The surface this binder covers is a stretch of helices on p53 and DNA damage-regulated protein 1 from Mucoromycota. It is rich in charged side chains, with hydrophobic ones scattered among them. The binder is an antibody Fv. All structures and binding effects described here are computed rather than measured.

Target sequence: MDLASQLEQAFAERERIADEILTNKQAVIDYDRRRNSNREGLRQFKNLRSDKKAWINMGNMFVKLPVEDAKKHIEREQNELSEKIDTARATIKNKTQVLEKLEGKDRLKGFDLKAISSDDLYGIARK

Starting design: VH: QVQLVQSGAEVKKPGASVKVSCKAFGYTFTDYIIHWVRQAPGQGLEWVGWIDPLLDIINYAQKFQGRVTMTRDTSISTAYMELSRLRSDDTAVYYCARAVGFMGYLDIWGQGTMVTVSS VL: DIQMTQSPSSVSASVGDRVTIACRASESVSSYLNWYQQRPGKAPQLLIYAASNLQSGVPSRFSGSGSGTDFTLTINSLQPEDFATYYCQQSFTDEATFGGGTKLEIK

Predicted complex (target, then binder):
């Protein structure tokens, strides 16, 4: 395998892993926004009788439910979203470690590839 | 060793602001959420808020909304809590603690920072 | 707005005794309930997470149980170092609400 092909493989692998990291960072943001929206909905239910009906977001549709059932659904979804956040953060940690190992492997092969910093990985989400 | 090291004690007058720092050692700072918890003398633990240093996501306790600001500097692995318009009942030890998981438990605590507000 | 109520607020016991401390949530927190020990003048330390899991380094005389709204911390065969204040804390919501604490004193 010539040097040009080795560089192409190294860049492609690092890029694939970096894309996975960025995808999971966006997922955490999206899940957190949903959790905050749900928390506001629960606060609104404080002033309602348990058998009164309210509209809730069931994913890609709104459904009218008694407040008690809506509250139970939202509480279940809060747990599911928190687990998804935990999983996404674990994936970010794992893939960041993999990316760091690949950068070390590339240096052992004599490639002069610039290390990807956490600020570079966060650039899209922060800027 | 994994630890959180906080800034030293502060004495403030009512109406002033205080900024407490919390520096992380021995782990990747952005992997864990940082909570701030305070304890008035002789009293229990009171949650102030948390910050996700990875994404700069923040949640404040309702009681402190509008008076507290949580920030971080990832380049020095440090979280900050600033409390403004101090009152005598803000006198407390302020702790930072890191959380394991997003609906998580606080496995490592800083040593605490005594903030005294006196006229 | 989940409220956490601990009982008793204090308890006197002797070395070797078995002590139970209760924590009640105003709404279900599933199993997202954690216990902390705070010795005088020290920061709190995690004992138990997710209702029943012992943190690394915590003696097996500590145990936790419960789910939903009712939780207990049990200390079997008290030792001198166990005289401290104990706090429960729910992590089901974003707000990390603590109980009022239970002070365990030597008799």
């Amino acid at each position: 395998m010539d040097l040009a092909s080795q560089l192409e493989q190294a860049f492609a692998e690092r890029e694939r892993i970096a894309d996975e990291i960025l995808t999971n960072k966006q997922a955490v943001i999206d899940y957190d926004r949903r959790r905050n929206s749900n928390r506001e909905g629960l606060r609104q239910f404080k002033n309602l009788r348990s058998d009164k009906k309210a509209w809730i977001n069931m994913g890609n549709m709104f459904v009218k439910l008694p407040v008690e059932d809506a509250k139970k659904h939202i509480e279940r979804e809060q747990n599911e979203l928190s687990e998804k956040i935990d999983t996404a953060r674990a994936t970010i940690k794992n893939k960041t470690q993999v990316l760091e190992k690949l950068e070390g492997k590339d240096r052992l092969k004599g490639f002069d590839l610039k290390a990807i910093s956490s600020d570079d990985l966060y650039g899209i989400a922060r800027k | 060793q994994v630890q959180l090291v906080q800034s030293g004690a502060e004495v403030k007058k009512p109406g002033a602001s205080v900024k407490v720092s919390c520096k992380a050692f021995g782990y990747t700072f952005t992997d864990y959420i940082i909570h701030w918890v305070r304890q008035a003398p002789g009293q229990g633990l009171e949650w102030v808020g948390w910050i996700d240093p990875l994404l700069d996501i923040i949640n404040y306790a309702q009681k402190f909304q509008g008076r507290v600001t949580m920030t971080r500097d990832t380049s020095i692995s440090t979280a900050y809590m600033e409390l403004s318009r101090l009152r005598s009942d803000d006198t407390a030890v302020y702790y930072c603690a890191r959380a394991v998981g997003f609906m998580g438990y606080l496995d490592i605590w800083g040593q605490g920072t005594m903030v005294t507000v006196s006229s | 707005d989940i409220q956490m109520t601990q009982s008793p607020s204090s308890v006197s016991a002797s070395v070797g005794d078995r002590v139970t401390i209760a924590c009640r949530a105003s709404e279900s927190v599933s199993s997202y309930l954690n216990w902390y020990q705070q010795r005088p003048g020290k920061a709190p330390q995690l004992l138990i997470y997710a209702a029943s899991n012992l943190q690394s380094g915590v003696p097996s005389r500590f145990s936790g149980s419960g789910s939903g709204t009712d939780f207990t911390l049990t200390i079997n065969s008290l030792q001198p170092e166990d005289f401290a204040t104990y706090y429960c804390q729910q992590s089901f919501t974003d707000e990390a609400t603590f109980g009022g604490g239970t002070k365990l004193e030597i008799k």

Binder residues carry H: for the heavy chain or L: for the light chain, and target residues have no prefix. Numbering runs sequentially along each chain and follows no antibody scheme.

Trial 1 makes H:D31I in CDR-H1. The aspartate rests against K93, forms a salt bridge with it, and has a backbone hydrogen bond to R89. In this variant, predicted binding is weaker than in the starting design. No reliable pose emerges, but isoleucine plausibly gives up the charge pair without offering enough in return.

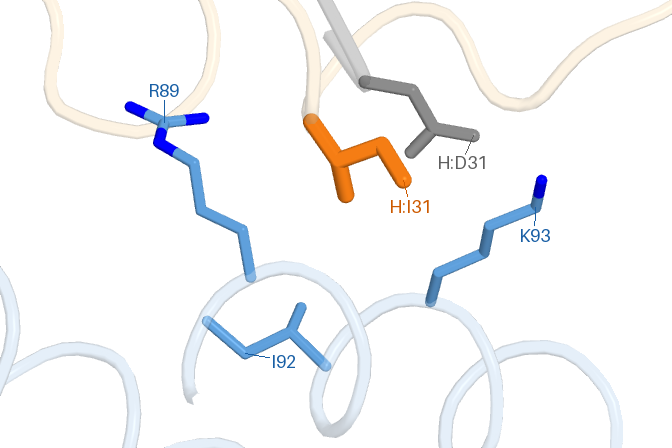
H:D31I is shown near R89, I92 and K93, with the old side chain gray, the new one orange and the target's residues blue. The close-ups each come from a single predicted structure, whose polar contacts are dashed; only those that persist from model to model count as bonds in the text.

Trial 2 tests H:L54E in CDR-H2, where the leucine lies against R89 and Y122. The expectation is that this mutation weakens binding. The glutamate cannot be placed with confidence. An acid beside an arginine looks attractive, but the position may depend more on nonpolar contact with the arginine's stem and the tyrosine ring.

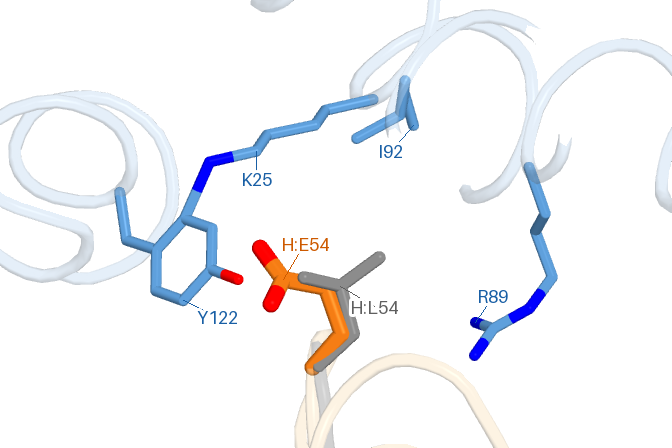
H:L54E is laid onto the earlier design's pose beside K25, R89, I92 and Y122.

Trial 3 makes H:L55Y, replacing the neighboring leucine, which touches K25 and V28. The model estimates that binding hardly changes, so the starting design stays. The tyrosine meets L42 and E75 in a different pose, so the tie does not show that a ring fits where the leucine sat.

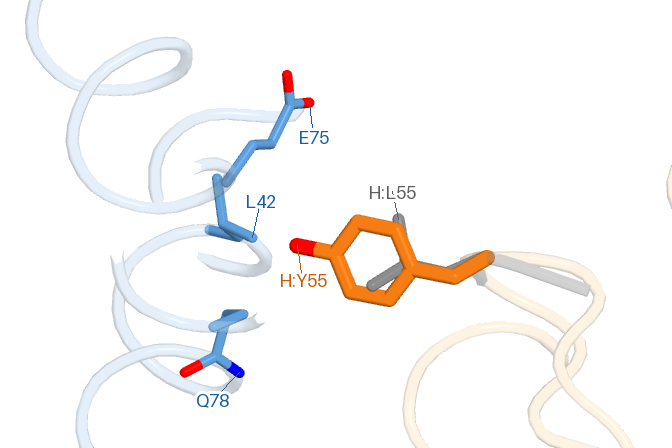
H:L55Y appears with L42, E75 and Q78, with the old binder laid onto the new pose.

Trial 4 combines H:D31S + H:L54D + L:F92G. The heavy-chain residues between them engage R89, K93 and Y122, while the CDR-L3 phenylalanine leans on E75. Following these mutations, the binder is predicted to hold the target more weakly. There is no dependable pose and no single mutation can be blamed, though an acid at H:54 echoes trial 2.

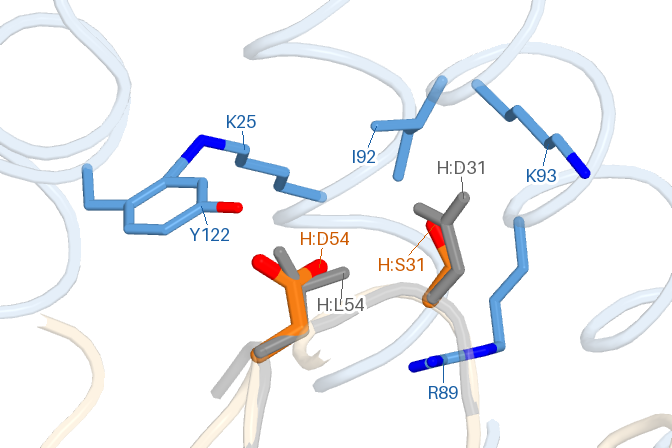
H:L54D and H:D31S are laid onto the earlier design's pose near R89, K93 and Y122.

Trial 5 changes CDR-H2 with H:D52N + H:L55F + H:N59Y. H:D52 forms a salt bridge with R89, H:L55 touches K25 and V28, and H:N59 has no consistent partner. In this variant, modelled binding is weaker than in the best design so far. The new contacts are uncertain. Neutralizing the partner of R89 could be costly, but so could either added ring.

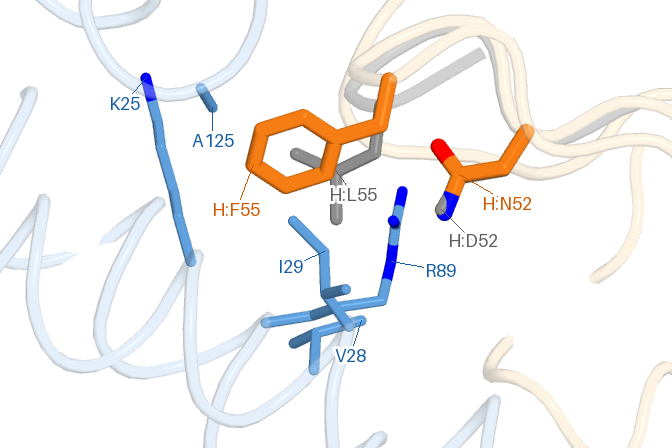
H:L55F and H:D52N are laid onto the earlier design's pose near K25, V28 and R89.

Trial 6 makes H:T30W + L:Y32N + L:F92T. The threonine has a backbone hydrogen bond to R89, the tyrosine grazes N79, and the phenylalanine rests on E75. The prediction is that the set leaves binding about the same. Without a trustworthy pose, harmless changes cannot be told from changes that cancel.

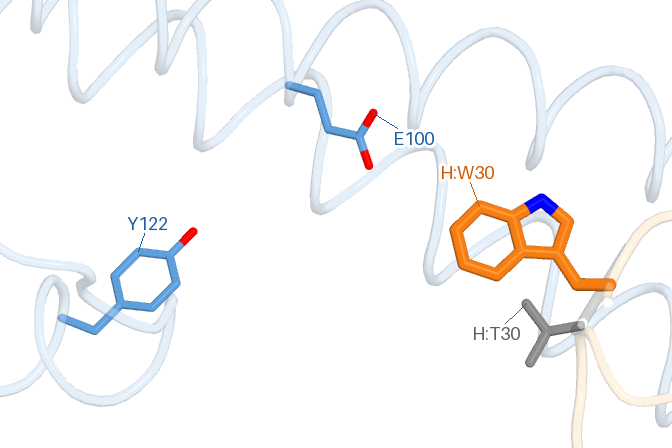
H:T30W is shown with E100 and Y122.

Trial 7 tests L:F92L alone, replacing the ring against E75. The model estimates no real change in binding, and the starting design remains the best design so far. The leucine's placement is unresolved, but an aromatic ring seems dispensable here.

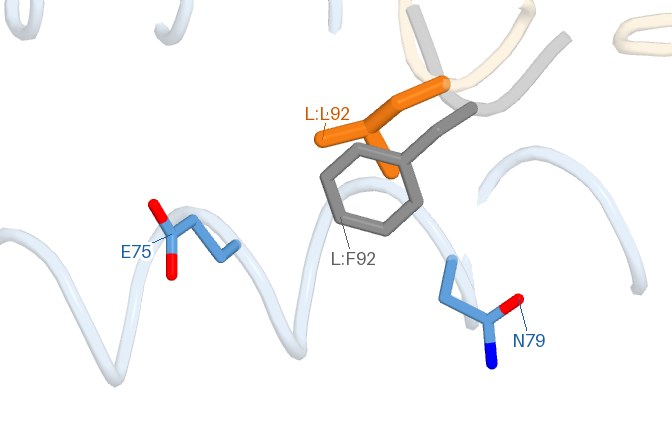
L:F92L is shown beside E75 and N79.

Trial 8 makes L:D94G in CDR-L3. The aspartate forms salt bridges with R35 and R39 and lies against the latter, while also sitting near the like-charged D32. Following this mutation, the binder is predicted to bind more strongly, and L:D94G is carried forward. The glycine only brushes R35, and its neighbor L:T93 gains a backbone hydrogen bond to that arginine. Relief from repulsion by D32, perhaps with a more flexible loop, seems to outweigh the lost salt bridges. Judge a charge by all its neighbors.

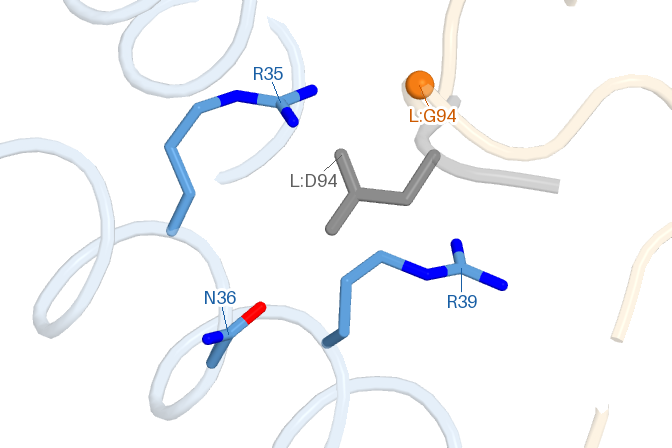
L:D94G is shown with R35, N36 and R39.

Trial 9 makes H:D56E, lengthening a CDR-H2 acid that touches Y122. In this variant, computed binding is about as strong as in the best design so far, and the mutation is not kept. The glutamate finds no steady partner. Elsewhere, L:S28 hydrogen-bonds to E75, L:F92 reaches Q78, L:T93 gains a backbone hydrogen bond to R39, and L:E27 no longer sits near E75. New contacts need not add up to a net gain.

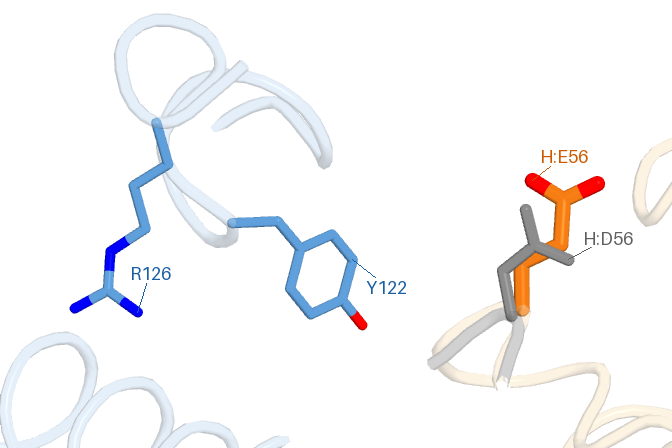
H:D56E is shown near Y122 and R126.

Trial 10 combines H:L54N + H:M103L + L:T93S. At this stage H:L54 touches I92, H:M103 in CDR-H3 rests on S82, and L:T93 has its backbone bond to R35. The expectation is that these mutations greatly weaken binding. No pose is reliable. Another polar residue at H:54 is a reasonable suspect, though the other changes may contribute.

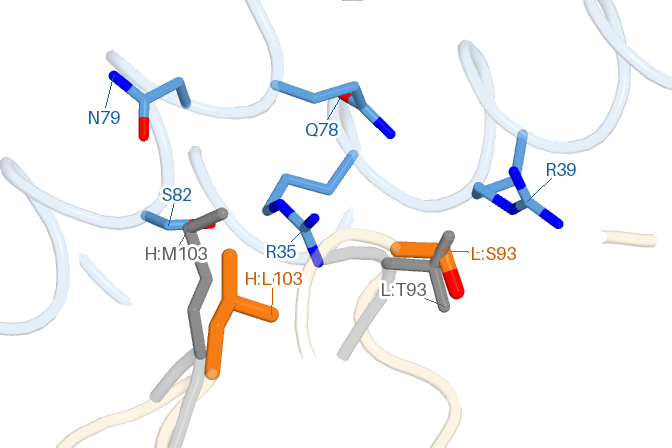
H:M103L and L:T93S are laid onto the earlier design's pose near R35, R39 and S82.

Trial 11 tests H:L55W. The leucine lies against K25 and V28 and now has a backbone hydrogen bond to Y122. The model estimates that binding drops sharply. It yields no convincing pose, but tryptophan is probably too bulky for this spot. That would fit trial 3, where tyrosine breaks even in a different pose.

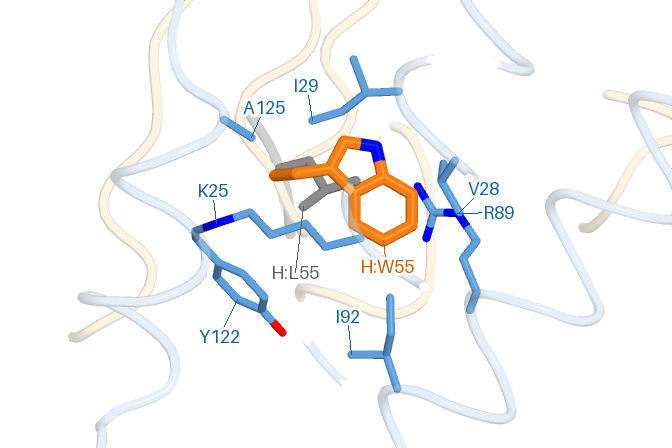
H:L55W is shown among K25, V28, I29, I92 and Y122.

Trial 12 makes H:L55I + L:Y32W + L:F92V. Besides that same leucine, it replaces a tyrosine that skims N79 and E83 and the phenylalanine on E75. Following these mutations, predicted binding is weaker. H:I55 touches K25, V28 and I92, L:W32 grazes N79, and L:V92 makes a backbone hydrogen bond to R35 as L:T93 loses its own. Losing the Y122 bond or the E75 packing may matter, but the effects cannot be separated.

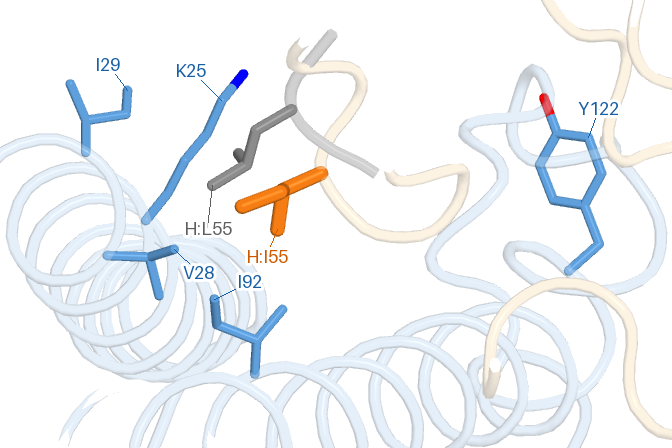
H:L55I is shown with K25, V28, I92 and Y122.

Trial 13 makes L:T93F, at the CDR-L3 threonine with the backbone bond to R35. In this variant, modelled binding is stronger than in the best design so far, so L:T93F joins L:D94G. The ring settles against R39 and L42, and L:E27 trades its closeness to E75 for a salt bridge with R39. Covering the leucine and the arginine's stem likely helps, as may the new charge pair. L:S28 also bonds to E75 and L:F92 reaches Q78, though both contacts appear in trial 9 without a net benefit.

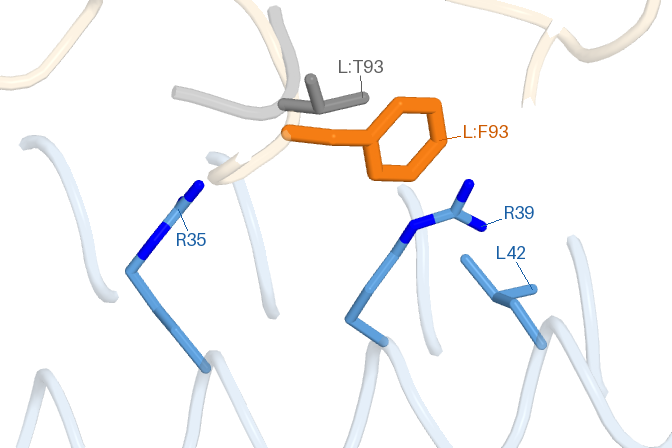
L:T93F is shown with R35, R39 and L42.

Trial 14 combines H:Y32W + L:S28L + L:Y32M. H:Y32 lightly touches R89, L:S28 hydrogen-bonds to E75, and L:Y32 now both rests on and hydrogen-bonds to N79. The prediction is that the set weakens binding. H:W32 still only grazes R89, L:L28 meets L42, and L:M32 has no stable contact. CDR-H2 gains contacts with I92, R126 and K127, but L:D1 and L:E95 lose salt bridges to R43, and L:F92 loses a backbone bond to R35. The light chain's polar losses may outweigh those gains.

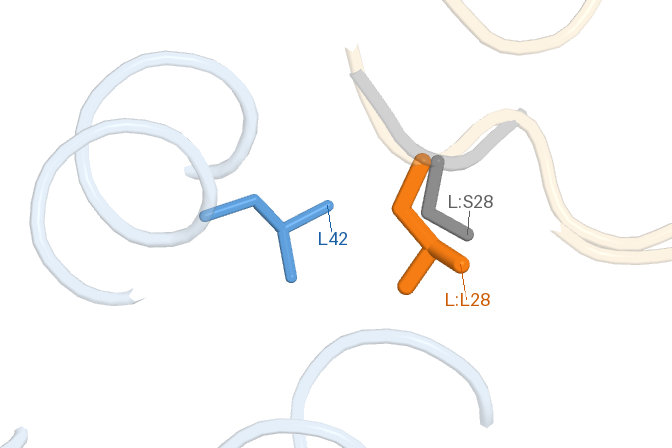
L:S28L appears beside L42, with the old binder laid onto the new pose.

Trial 15 tests H:Y32I alone, at the CDR-H1 tyrosine that just reaches R89. The model estimates a large loss of binding and gives no dependable pose. So faint a contact does not explain the result. The tyrosine may instead support the shape of the binder's own loops.

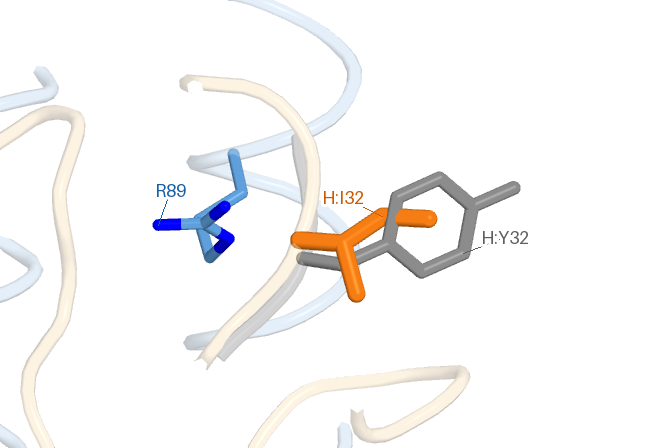
H:Y32I is shown beside R89.

Trial 16 makes H:D31W + H:F102Y + L:E27F. H:D31 has its salt bridge with K93 and backbone bond to R89. H:F102 in CDR-H3 lies against D32, R35 and I85, with a backbone bond to D86, and L:E27 in CDR-L1 pairs with R39. Following these mutations, the binder is predicted to bind more strongly, and all three are kept.

H:W31 rests on K93, H:Y102 extends its packing to V28 and R89 without the D86 bond, and L:F27 covers L42, F45 and K71. Elsewhere, H:W50 meets D32, H:L54 shifts from R89 to K93 and Y122, and the light chain loses hydrogen bonds to N79 and R35. Broader aromatic packing plausibly repays the lost polar contacts, though no mutation can be credited alone. Read alongside trial 1, this suggests the K93 salt bridge can go when other contacts compensate.

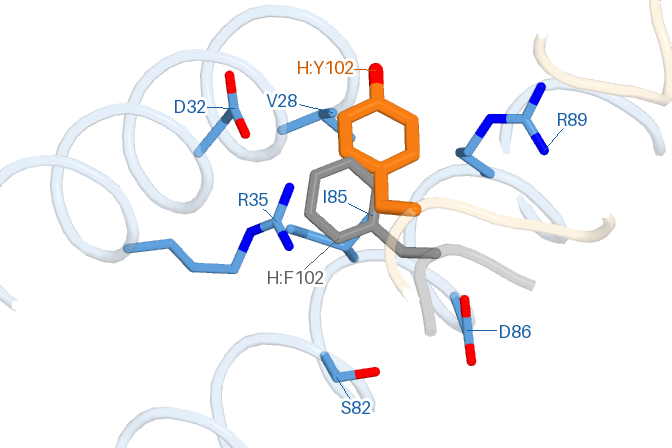
H:F102Y is shown among V28, D32, R35, I85, D86 and R89.

The best design overall carries H:D31W + H:F102Y + L:E27F + L:T93F + L:D94G. It is predicted to bind far better than the starting design, with moderate confidence in the modelled interface.

Final design: VH: QVQLVQSGAEVKKPGASVKVSCKAFGYTFTWYIIHWVRQAPGQGLEWVGWIDPLLDIINYAQKFQGRVTMTRDTSISTAYMELSRLRSDDTAVYYCARAVGYMGYLDIWGQGTMVTVSS VL: DIQMTQSPSSVSASVGDRVTIACRASFSVSSYLNWYQQRPGKAPQLLIYAASNLQSGVPSRFSGSGSGTDFTLTINSLQPEDFATYYCQQSFFGEATFGGGTKLEIK

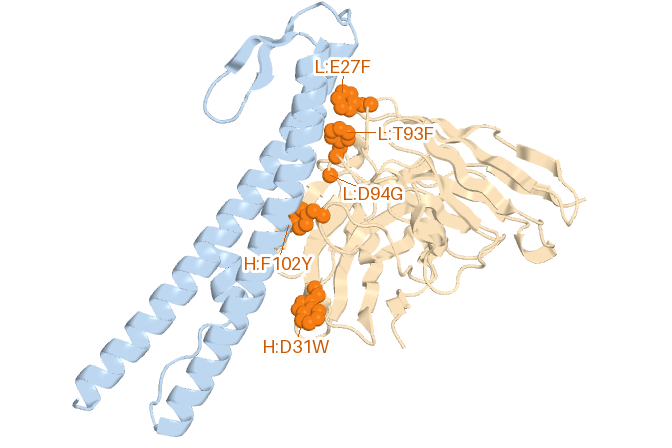
The whole final complex is shown with the target pale blue, the binder pale orange and the side chains that differ from the start as orange spheres.

For this target, the predictions favor aromatic side chains laid over hydrophobic patches and the stems of long charged residues. L:F27 and L:F93 flank L42, H:Y102 spans V28, R35, I85 and R89, and H:W31 covers K93. They favor keeping leucines at H:54, by K93 and Y122, and at H:55, by K25, V28 and I92, along with tyrosine at H:32 and glycine at L:94. Polar contacts complete the modelled interface: H:D52 pairs with R89, L:E95 with R39 and L:D1 with R43, while L:S28 bonds to E75 and H:N59 to D32 and N36, though none is tested alone. The predictions argue against polar residues at H:54, tryptophan at H:55, isoleucine at H:31 or H:32, and an aspartate at L:94 close to the target's D32.